The target is a DUF1896 domain-containing protein from Bacteroidales.

Target sequence: MNNKKKNEGQTDFSYYGLYLLDYLRKNKFEQASDNAFIRERANRAAETYERARLEGTTSAGAQELAMNTLLEGLHYSKYAILREVVENEFADEVPETEREYFTQKLLPLVKNVFSIYDLSDDNFALSSDYDLLYTELTGAVVLYIEEYGV

Starting binder: MSPERRLEVFEFILSLIMPDSESEEDIERAIDIYLEAKDIVEEIEEVEEEIEEGSDLEEYLEELKEELKSAMRRLVRIAKKEPNFKNLLR

A model of the two together, with the target as the first chain:
């Protein structure tokens, strides 16, 4: 029995697991509370690193490939995009100290805006769909503020 | 928000009205408001360039911005009657 496993699925994460947990929390992904998901993805990233090194990739290159595995499908968070809209387009209406609260308040109210877009597509920001989503979110915030105030 | 982004927002809100509105009068009003907003944004862009070149037009620029806000309020008033608005926000 491996005694290092006393916190199995809780807080005994590898380097990649700790990195992913912090990333998921900062970007408000629901998977931040899913220890099995974090552990499985971290294992895949470690396997990617090892495979790349065995194939002759540099340490830096292997780390880059491992990070791509670790963050696959997680490059675009709904919270982060909406926060960007609030920061960029509504700085005059929403003071900096209120922007996180305002973003979190609106996030459930704009779920229909997000619903037709695939944010798990790692190429999402390279498409015209990103610009459409950004404009639609900006419009939704305008409509919210006009109806309810800040 | 830049003038160009503001026009994109007007166009988005207009798009909530036009496809499904049962009121031709509301559609005509919404289009008129959009055209007014477009003229205001073009004037804002011209005035901003004149200020950058040294003209003393900052008060006029603020008046134009207030006119644009008024246009947006009028467009939103039309849009909130539409099913597409109700589906967008809860």
């Amino acid at each position: 029995m491996n005694n290092k496993k006393k916190n199995e699925g809780q807080t005994d994460f590898s380097y990649y697991g700790l990195y992913l947990l912090d990333y998921l929390r900062k970007n408000k992904f629901e998977q931040a509370s899913d220890n099995a998901f974090i552990r499985e993805r971290a294992n895949r990233a470690a396997e990617t690193y090892e495979r790349a090194r065995l194939e002759g990739t540099t340490s830096a290159g292997a780390q880059e490939l491992a990070m791509n595995t670790l963050l696959e499908g997680l490059h675009y968070s709904k919270y982060a995009i909406l926060r960007e809209v609030v920061e960029n387009e509504f700085a005059d209406e929403v003071p900096e100290t209120e922007r996180e609260y305002f973003t979190q308040k609106l996030l459930p109210l704009v779920k229909n805006v997000f619903s037709i877009y695939d944010l798990s597509d790692d190429n999402f920001a390279l498409s015209s769909d990103y610009d459409l989503l950004y404009t639609e979110l900006t419009g939704a915030v305008v409509l919210y503020i006009e109806e309810y105030g800040v | 928000m830049s003038p160009e982004r503001r026009l994109e927002v007007f166009e988005f809100i207009l798009s909530l009205i036009m496809p499904d509105s049962e009121s031709e009068e509301d559609i005509e009003r919404a289009i008129d408001i959009y055209l007014e907003a477009k003229d205001i944004v073009e004037e804002i862009e011209e005035v901003e360039e004149e200020i950058e070149e040294g003209s003393d037009l900052e008060e006029y620029l603020e008046e134009l911005k207030e006119e644009l806000k008024s246009a947006m309020r009028r467009l939103v008033r039309i849009a909130k009657k539409e099913p597409n608005f109700k589906n967008l926000l809860r």

Every structure here, and every gain, loss or tie, is a computed estimate rather than a measurement.

Q: The binder's Arg90 only grazes the target's Leu109 and Asn112. What does mutating Arg90 to Asn do?

A: The score hardly moves, so the starting design remains the incumbent. Asn90 hydrogen bonds to the target's Leu109 backbone to backbone, which requires no particular side chain.

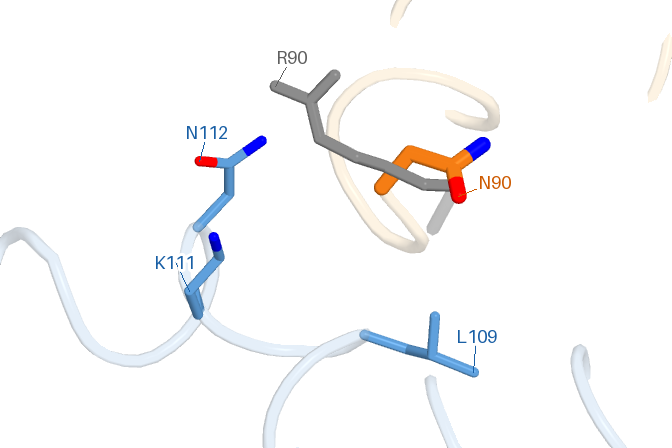
Arg90 to Asn near the target's Leu109, Lys111 and Asn112, with the old side chain gray, the new one orange and target residues blue. Here and below, any dashes link polar atoms that lie close in one sampled model; some don't hold up in repeat predictions, and the text doesn't count them.

Q: The binder's Met1 rests on the target's Phe90 and Thr138, and Phe12 on its Glu136 and Gly139. What about Met1 to Leu, Phe12 to Leu and Arg90 to His together?

A: This mutant is a far poorer predicted binder, with no reliable placement on the target. Losing the broad ring at position 12 may matter, but the three mutations cannot be separated.

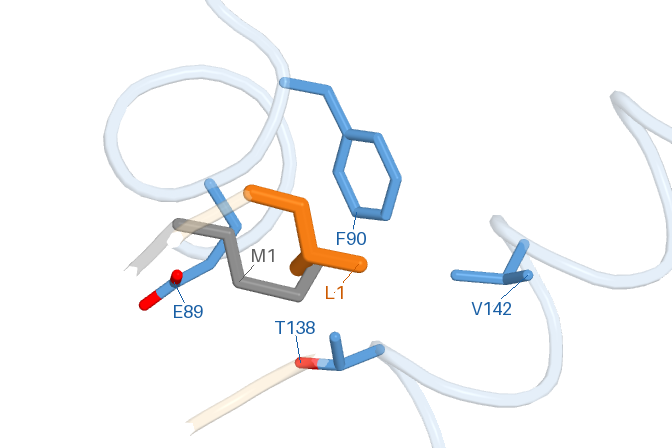
Met1 to Leu, with the target's Glu89, Phe90, Thr138 and Val142.

Q: Arg5, in the binder's first helix, forms a salt bridge with the target's Glu89 and lies against its Tyr134. How does Arg5 to Asn fare?

A: It ties with the incumbent, which stays. The binder sits differently, with Asn5 just brushing the target's Glu136. The salt bridge appears dispensable, though the changed pose clouds the comparison.

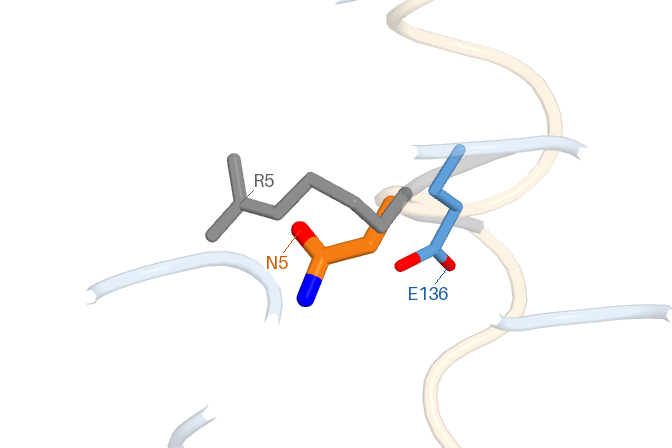
Arg5 to Asn near the target's Glu136, with the old binder laid onto the mutant's pose.

Q: In the binder's fourth helix, Phe85 touches the target's Leu143, and Leu89, just beyond, covers its Ala140, Leu143 and Tyr144. What if Phe85 to Ile and Leu89 to Asn accompany Phe12 to Asn?

A: The modelled interaction gets much weaker, and no trustworthy pose emerges. Two rings are gone and two nonpolar side chains have turned polar, probably leaving too little to cover the target's hydrophobic surface.

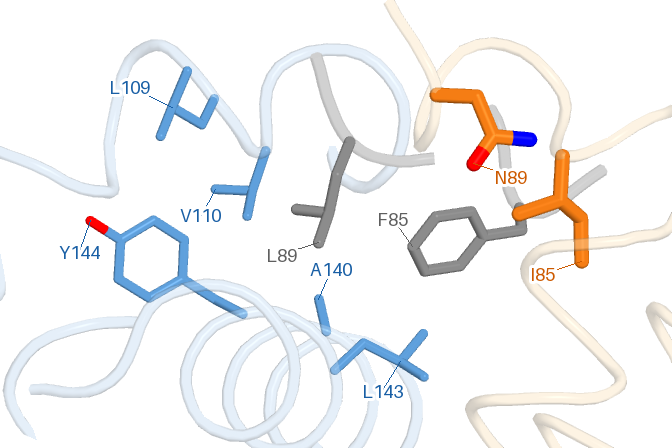
Leu89 to Asn and Phe85 to Ile, laid onto the incumbent's pose near the target's Ala140, Leu143 and Tyr144.

Q: Lys80, in the binder's third helix, makes a salt bridge with the target's Glu147. What comes of Lys80 to Arg?

A: Predicted binding is about the same, and the incumbent stands. Arg80 makes the same bridge, so either positive side chain seems to serve.

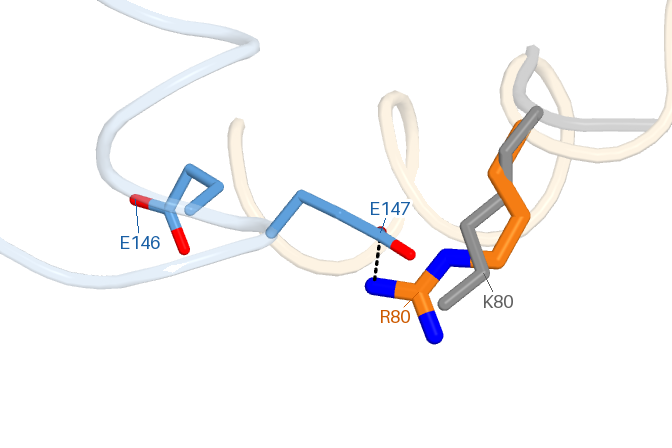
Lys80 to Arg, with the target's Glu146 and Glu147.

Q: Back at Arg5, beside the target's Glu89 and Tyr134, what does Arg5 to Met do?

A: It gives a better predicted binder, which becomes the incumbent. Met5 nestles against the target's Tyr134 and Thr138, while the binder's Met1 picks up a contact with the target's Glu89. A flexible nonpolar chain can cover a tyrosine ring and a threonine methyl, which plausibly outweighs the lost salt bridge.

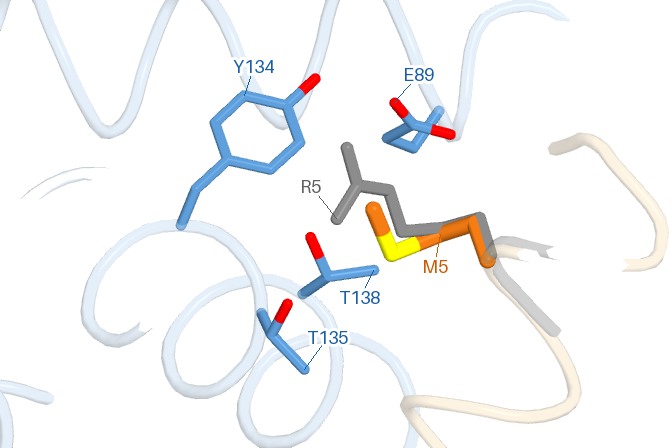
Arg5 to Met among the target's Glu89, Tyr134, Thr135 and Thr138.

Q: The binder's Phe12 lies on the target's Glu136 and Gly139, Lys80 pairs with its Glu147, and Leu89 meets its Leu143 and Tyr144. How do Phe12 to Tyr, Lys80 to Arg and Leu89 to Phe perform together?

A: By the score it is a draw, and none is carried forward. Tyr12 and Arg80 keep the old contacts, and Phe89 adds the target's Leu109 and Ala140. Each keeps its predecessor's general chemistry, which may explain the tolerance.

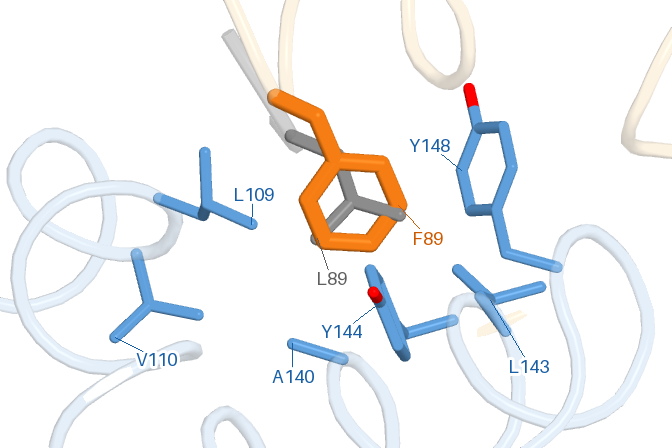
Leu89 to Phe, with the target's Leu109, Ala140, Leu143 and Tyr144.

Q: The binder's Met1, Met5 and Phe12 span the target from Glu89 and Phe90 across Tyr134 and Thr138 to Glu136 and Gly139. What about Met1 to Gln, Met5 to His and Phe12 to Glu?

A: The mutant is far inferior by the score. The binder shifts, putting Gln1 and His5 on the target's Ile116 and Glu12 on its Leu143. Polar replacements likely undermine the packing, and in the old pose Glu12 would face the target's like-charged Glu136.

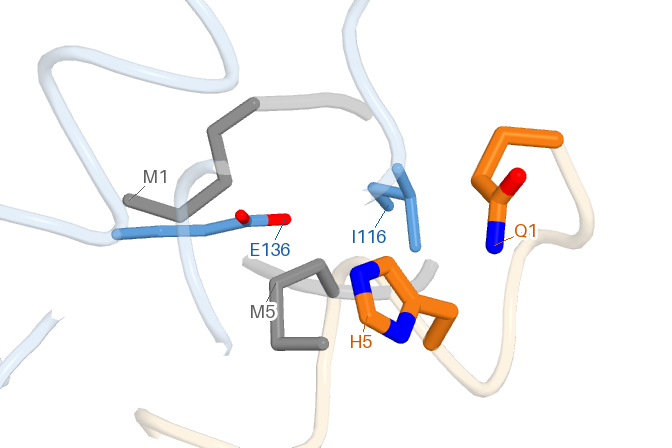
Met1 to Gln and Met5 to His near the target's Ile116 and Glu136, with the old binder laid onto the mutant's pose.

Q: The ring of the binder's Phe85 sits against the target's Leu143. What is the effect of Phe85 to Arg?

A: This single mutation makes the modelled interaction much weaker. Arg85 finds no lasting partner, and the binder's Ile13 also loses touch with the target's Leu143. That leucine apparently needs a hydrophobic neighbour here, and a charged group is a poor substitute.

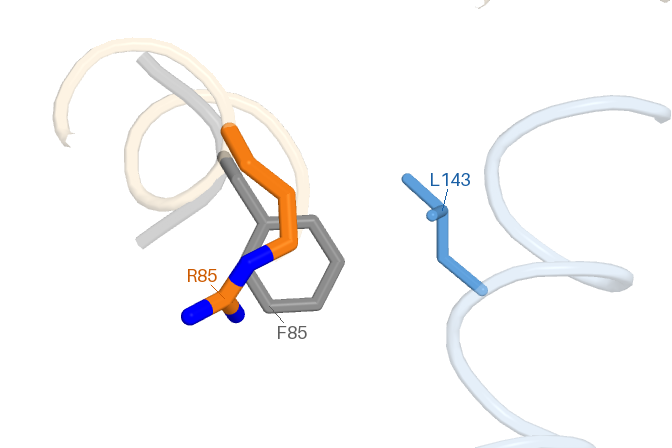
Phe85 to Arg beside the target's Leu143.

Q: With Met5 in place, the binder's Arg90 skims the target's Leu109, Lys111 and Asn112. How does Arg90 to Asn do in this setting?

A: It is neither a better nor a poorer predicted binder, so Arg90 stays. The backbone hydrogen bond to the target's Leu109 reappears, again without evident benefit.

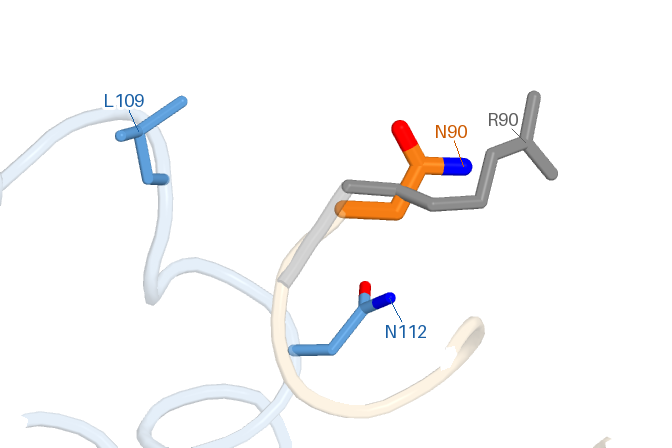
Arg90 to Asn, with the target's Leu109 and Asn112.

Q: The binder's Val9 fits against the target's Thr138, Gly139 and Val142, Leu16 grazes its Leu143, and Lys80 pairs with its Glu147. What follows from Val9 to Arg, Leu16 to Gln and Lys80 to Leu?

A: A much poorer predicted binder results. In a different pose, Arg9 forms a salt bridge with the target's Asp131 and leans on its Tyr134, Gln16 meets its Leu132, and Leu80 covers its Gly139 and Leu143. Arginine may be too long and polar for valine's snug site, though the other mutations could share the blame.

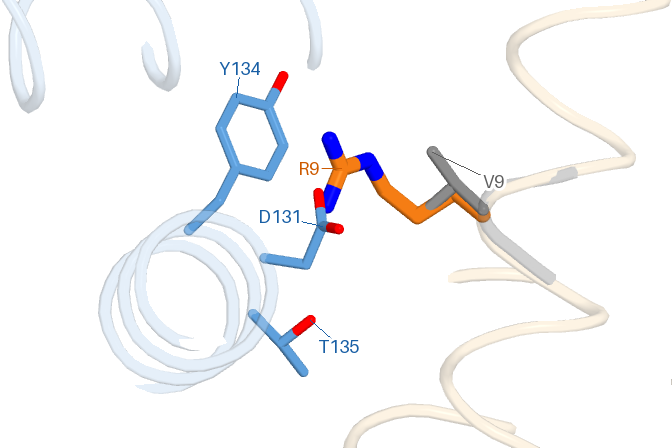
Val9 to Arg near the target's Asp131, Tyr134 and Thr135, with the old binder laid onto the mutant's pose.

Q: Arg73, in the binder's third helix, makes only glancing contact with the target's Glu146. What happens with Arg73 to Val?

A: The modelled interaction holds steady, as does the incumbent. Val73 touches that glutamate just as lightly, suggesting the positive charge contributes little.

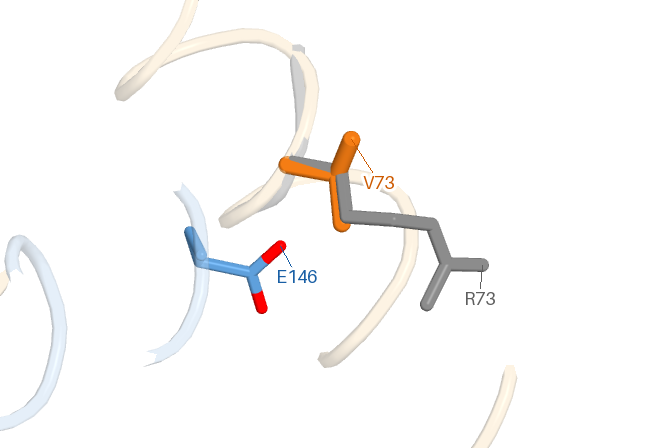
Arg73 to Val beside the target's Glu146.

Q: The binder's Leu88 lies on the target's Val113 and Ala140, Phe85 on its Leu143, and Val9 over its Gly139. How about Val9 to Pro, Phe85 to Leu and Leu88 to Met?

A: By the score, this mutant is greatly inferior, and it has no dependable pose. Proline is a natural suspect because it breaks backbone hydrogen bonding within a helix, but the ring at position 85 is lost too.

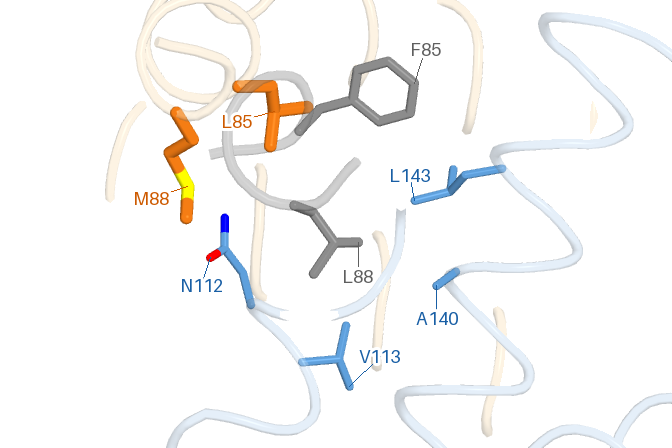
Leu88 to Met and Phe85 to Leu, laid onto the incumbent's pose near the target's Val113, Ala140 and Leu143.

Q: The binder's Ala79 has no consistent target contact, while Phe12 covers the target's Glu136 and Gly139, and Leu88 its Val113 and Ala140. What do Phe12 to Trp, Ala79 to Phe and Leu88 to Val do?

A: The modelled interaction gets stronger, and all three pass into the new incumbent. Trp12 keeps the same partners, Phe79 reaches the target's Leu143, and Val88 touches its Ala140 and Leu143, although the binder's Ile13 loses that leucine. Fuller hydrophobic cover of Leu143 and a broader ring over Gly139 could both help, but no mutation can be credited alone.

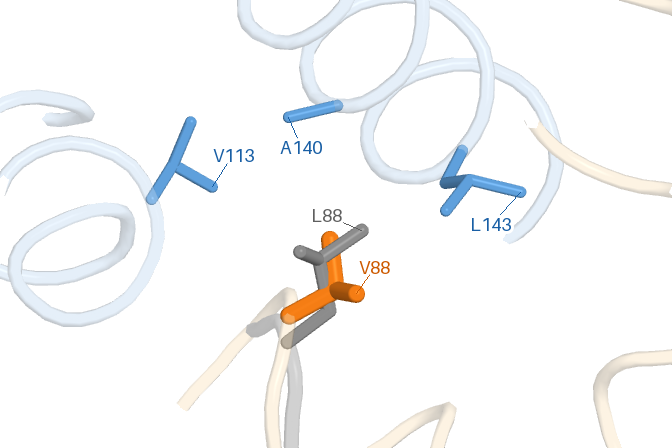
Leu88 to Val, with the target's Val113, Ala140 and Leu143.

Q: The binder's Phe85 still rests on the target's Leu143. What does Phe85 to Tyr bring?

A: The mutant scores level with the incumbent and is not kept. Tyr85 preserves the leucine contact and hydrogen bonds to the target's Glu147, while the binder's Lys80 stops packing against that glutamate. Retaining the ring probably explains why Tyr is tolerated where Arg is not.

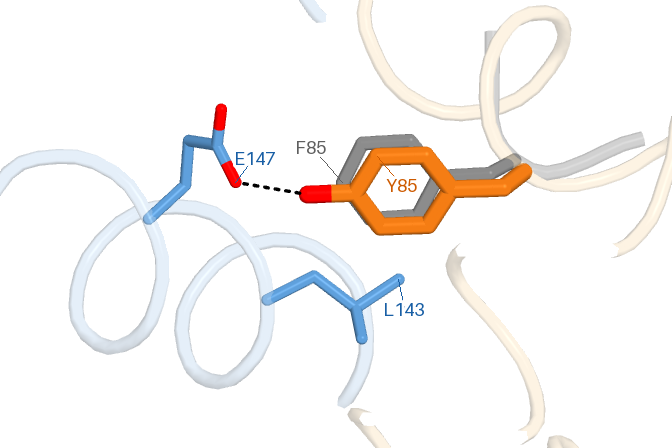
Phe85 to Tyr, with the target's Leu143 and Glu147.

Q: The binder's Val9 now touches the target's Thr138 and Gly139. How does Val9 to Ile compare?

A: The two are equivalent by the score, so Val9 stays. Ile9 has the same partners, while the binder's Leu89 gains the target's Leu109 and Val88 loses its Leu143. There seems to be room for an extra carbon, but no reward.

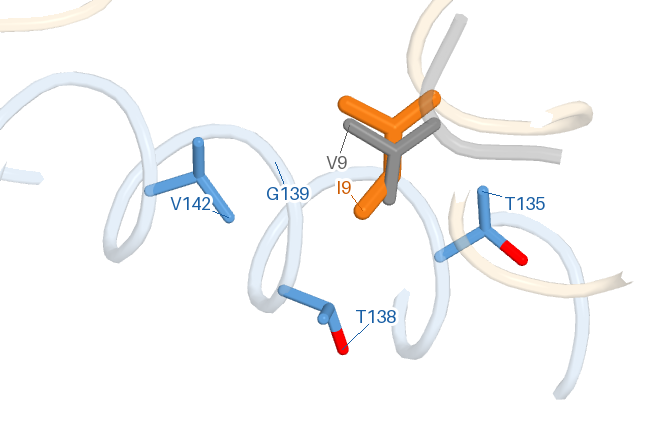
Val9 to Ile among the target's Thr135, Thr138, Gly139 and Val142.

The best design combines Arg5 to Met, Phe12 to Trp, Ala79 to Phe and Leu88 to Val. It is a far better predicted binder than the starting design, and its interface is modelled with confidence.

Final binder: MSPEMRLEVFEWILSLIMPDSESEEDIERAIDIYLEAKDIVEEIEEVEEEIEEGSDLEEYLEELKEELKSAMRRLVRIFKKEPNFKNVLR

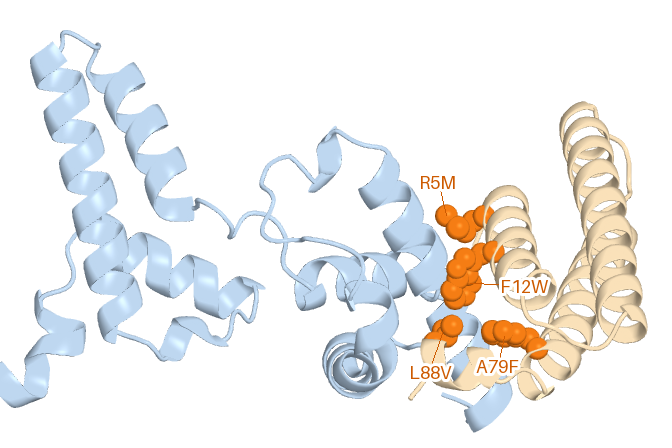
The whole final complex, with the target pale blue, the binder pale orange and side chains that differ from the start as orange spheres.

The predictions favor hydrophobic cover along the target's helix from Tyr134 to Tyr144. Its Leu143 is central, surrounded by the binder's Val76, Phe79, Phe85, Val88 and Leu89, with Phe or Tyr suiting position 85. On the binder's first helix, they favor Met at 5 against the target's Tyr134 and Thr138, Val or Ile at 9, and an aromatic ring at 12 over the target's Gly139, which has no side chain to get in the way.

Around this core, Lys or Arg at binder position 80 pairs with the target's Glu147, and the binder's Glu8 hydrogen bonds to the target's Thr135, though no mutant tests that bond. Binder positions 73 and 90 seem forgiving. The predictions argue most directly against Arg at 85 and, less certainly because those mutations come in groups, against Pro or Arg at 9, losing the ring at 12 and making the hydrophobic contacts polar.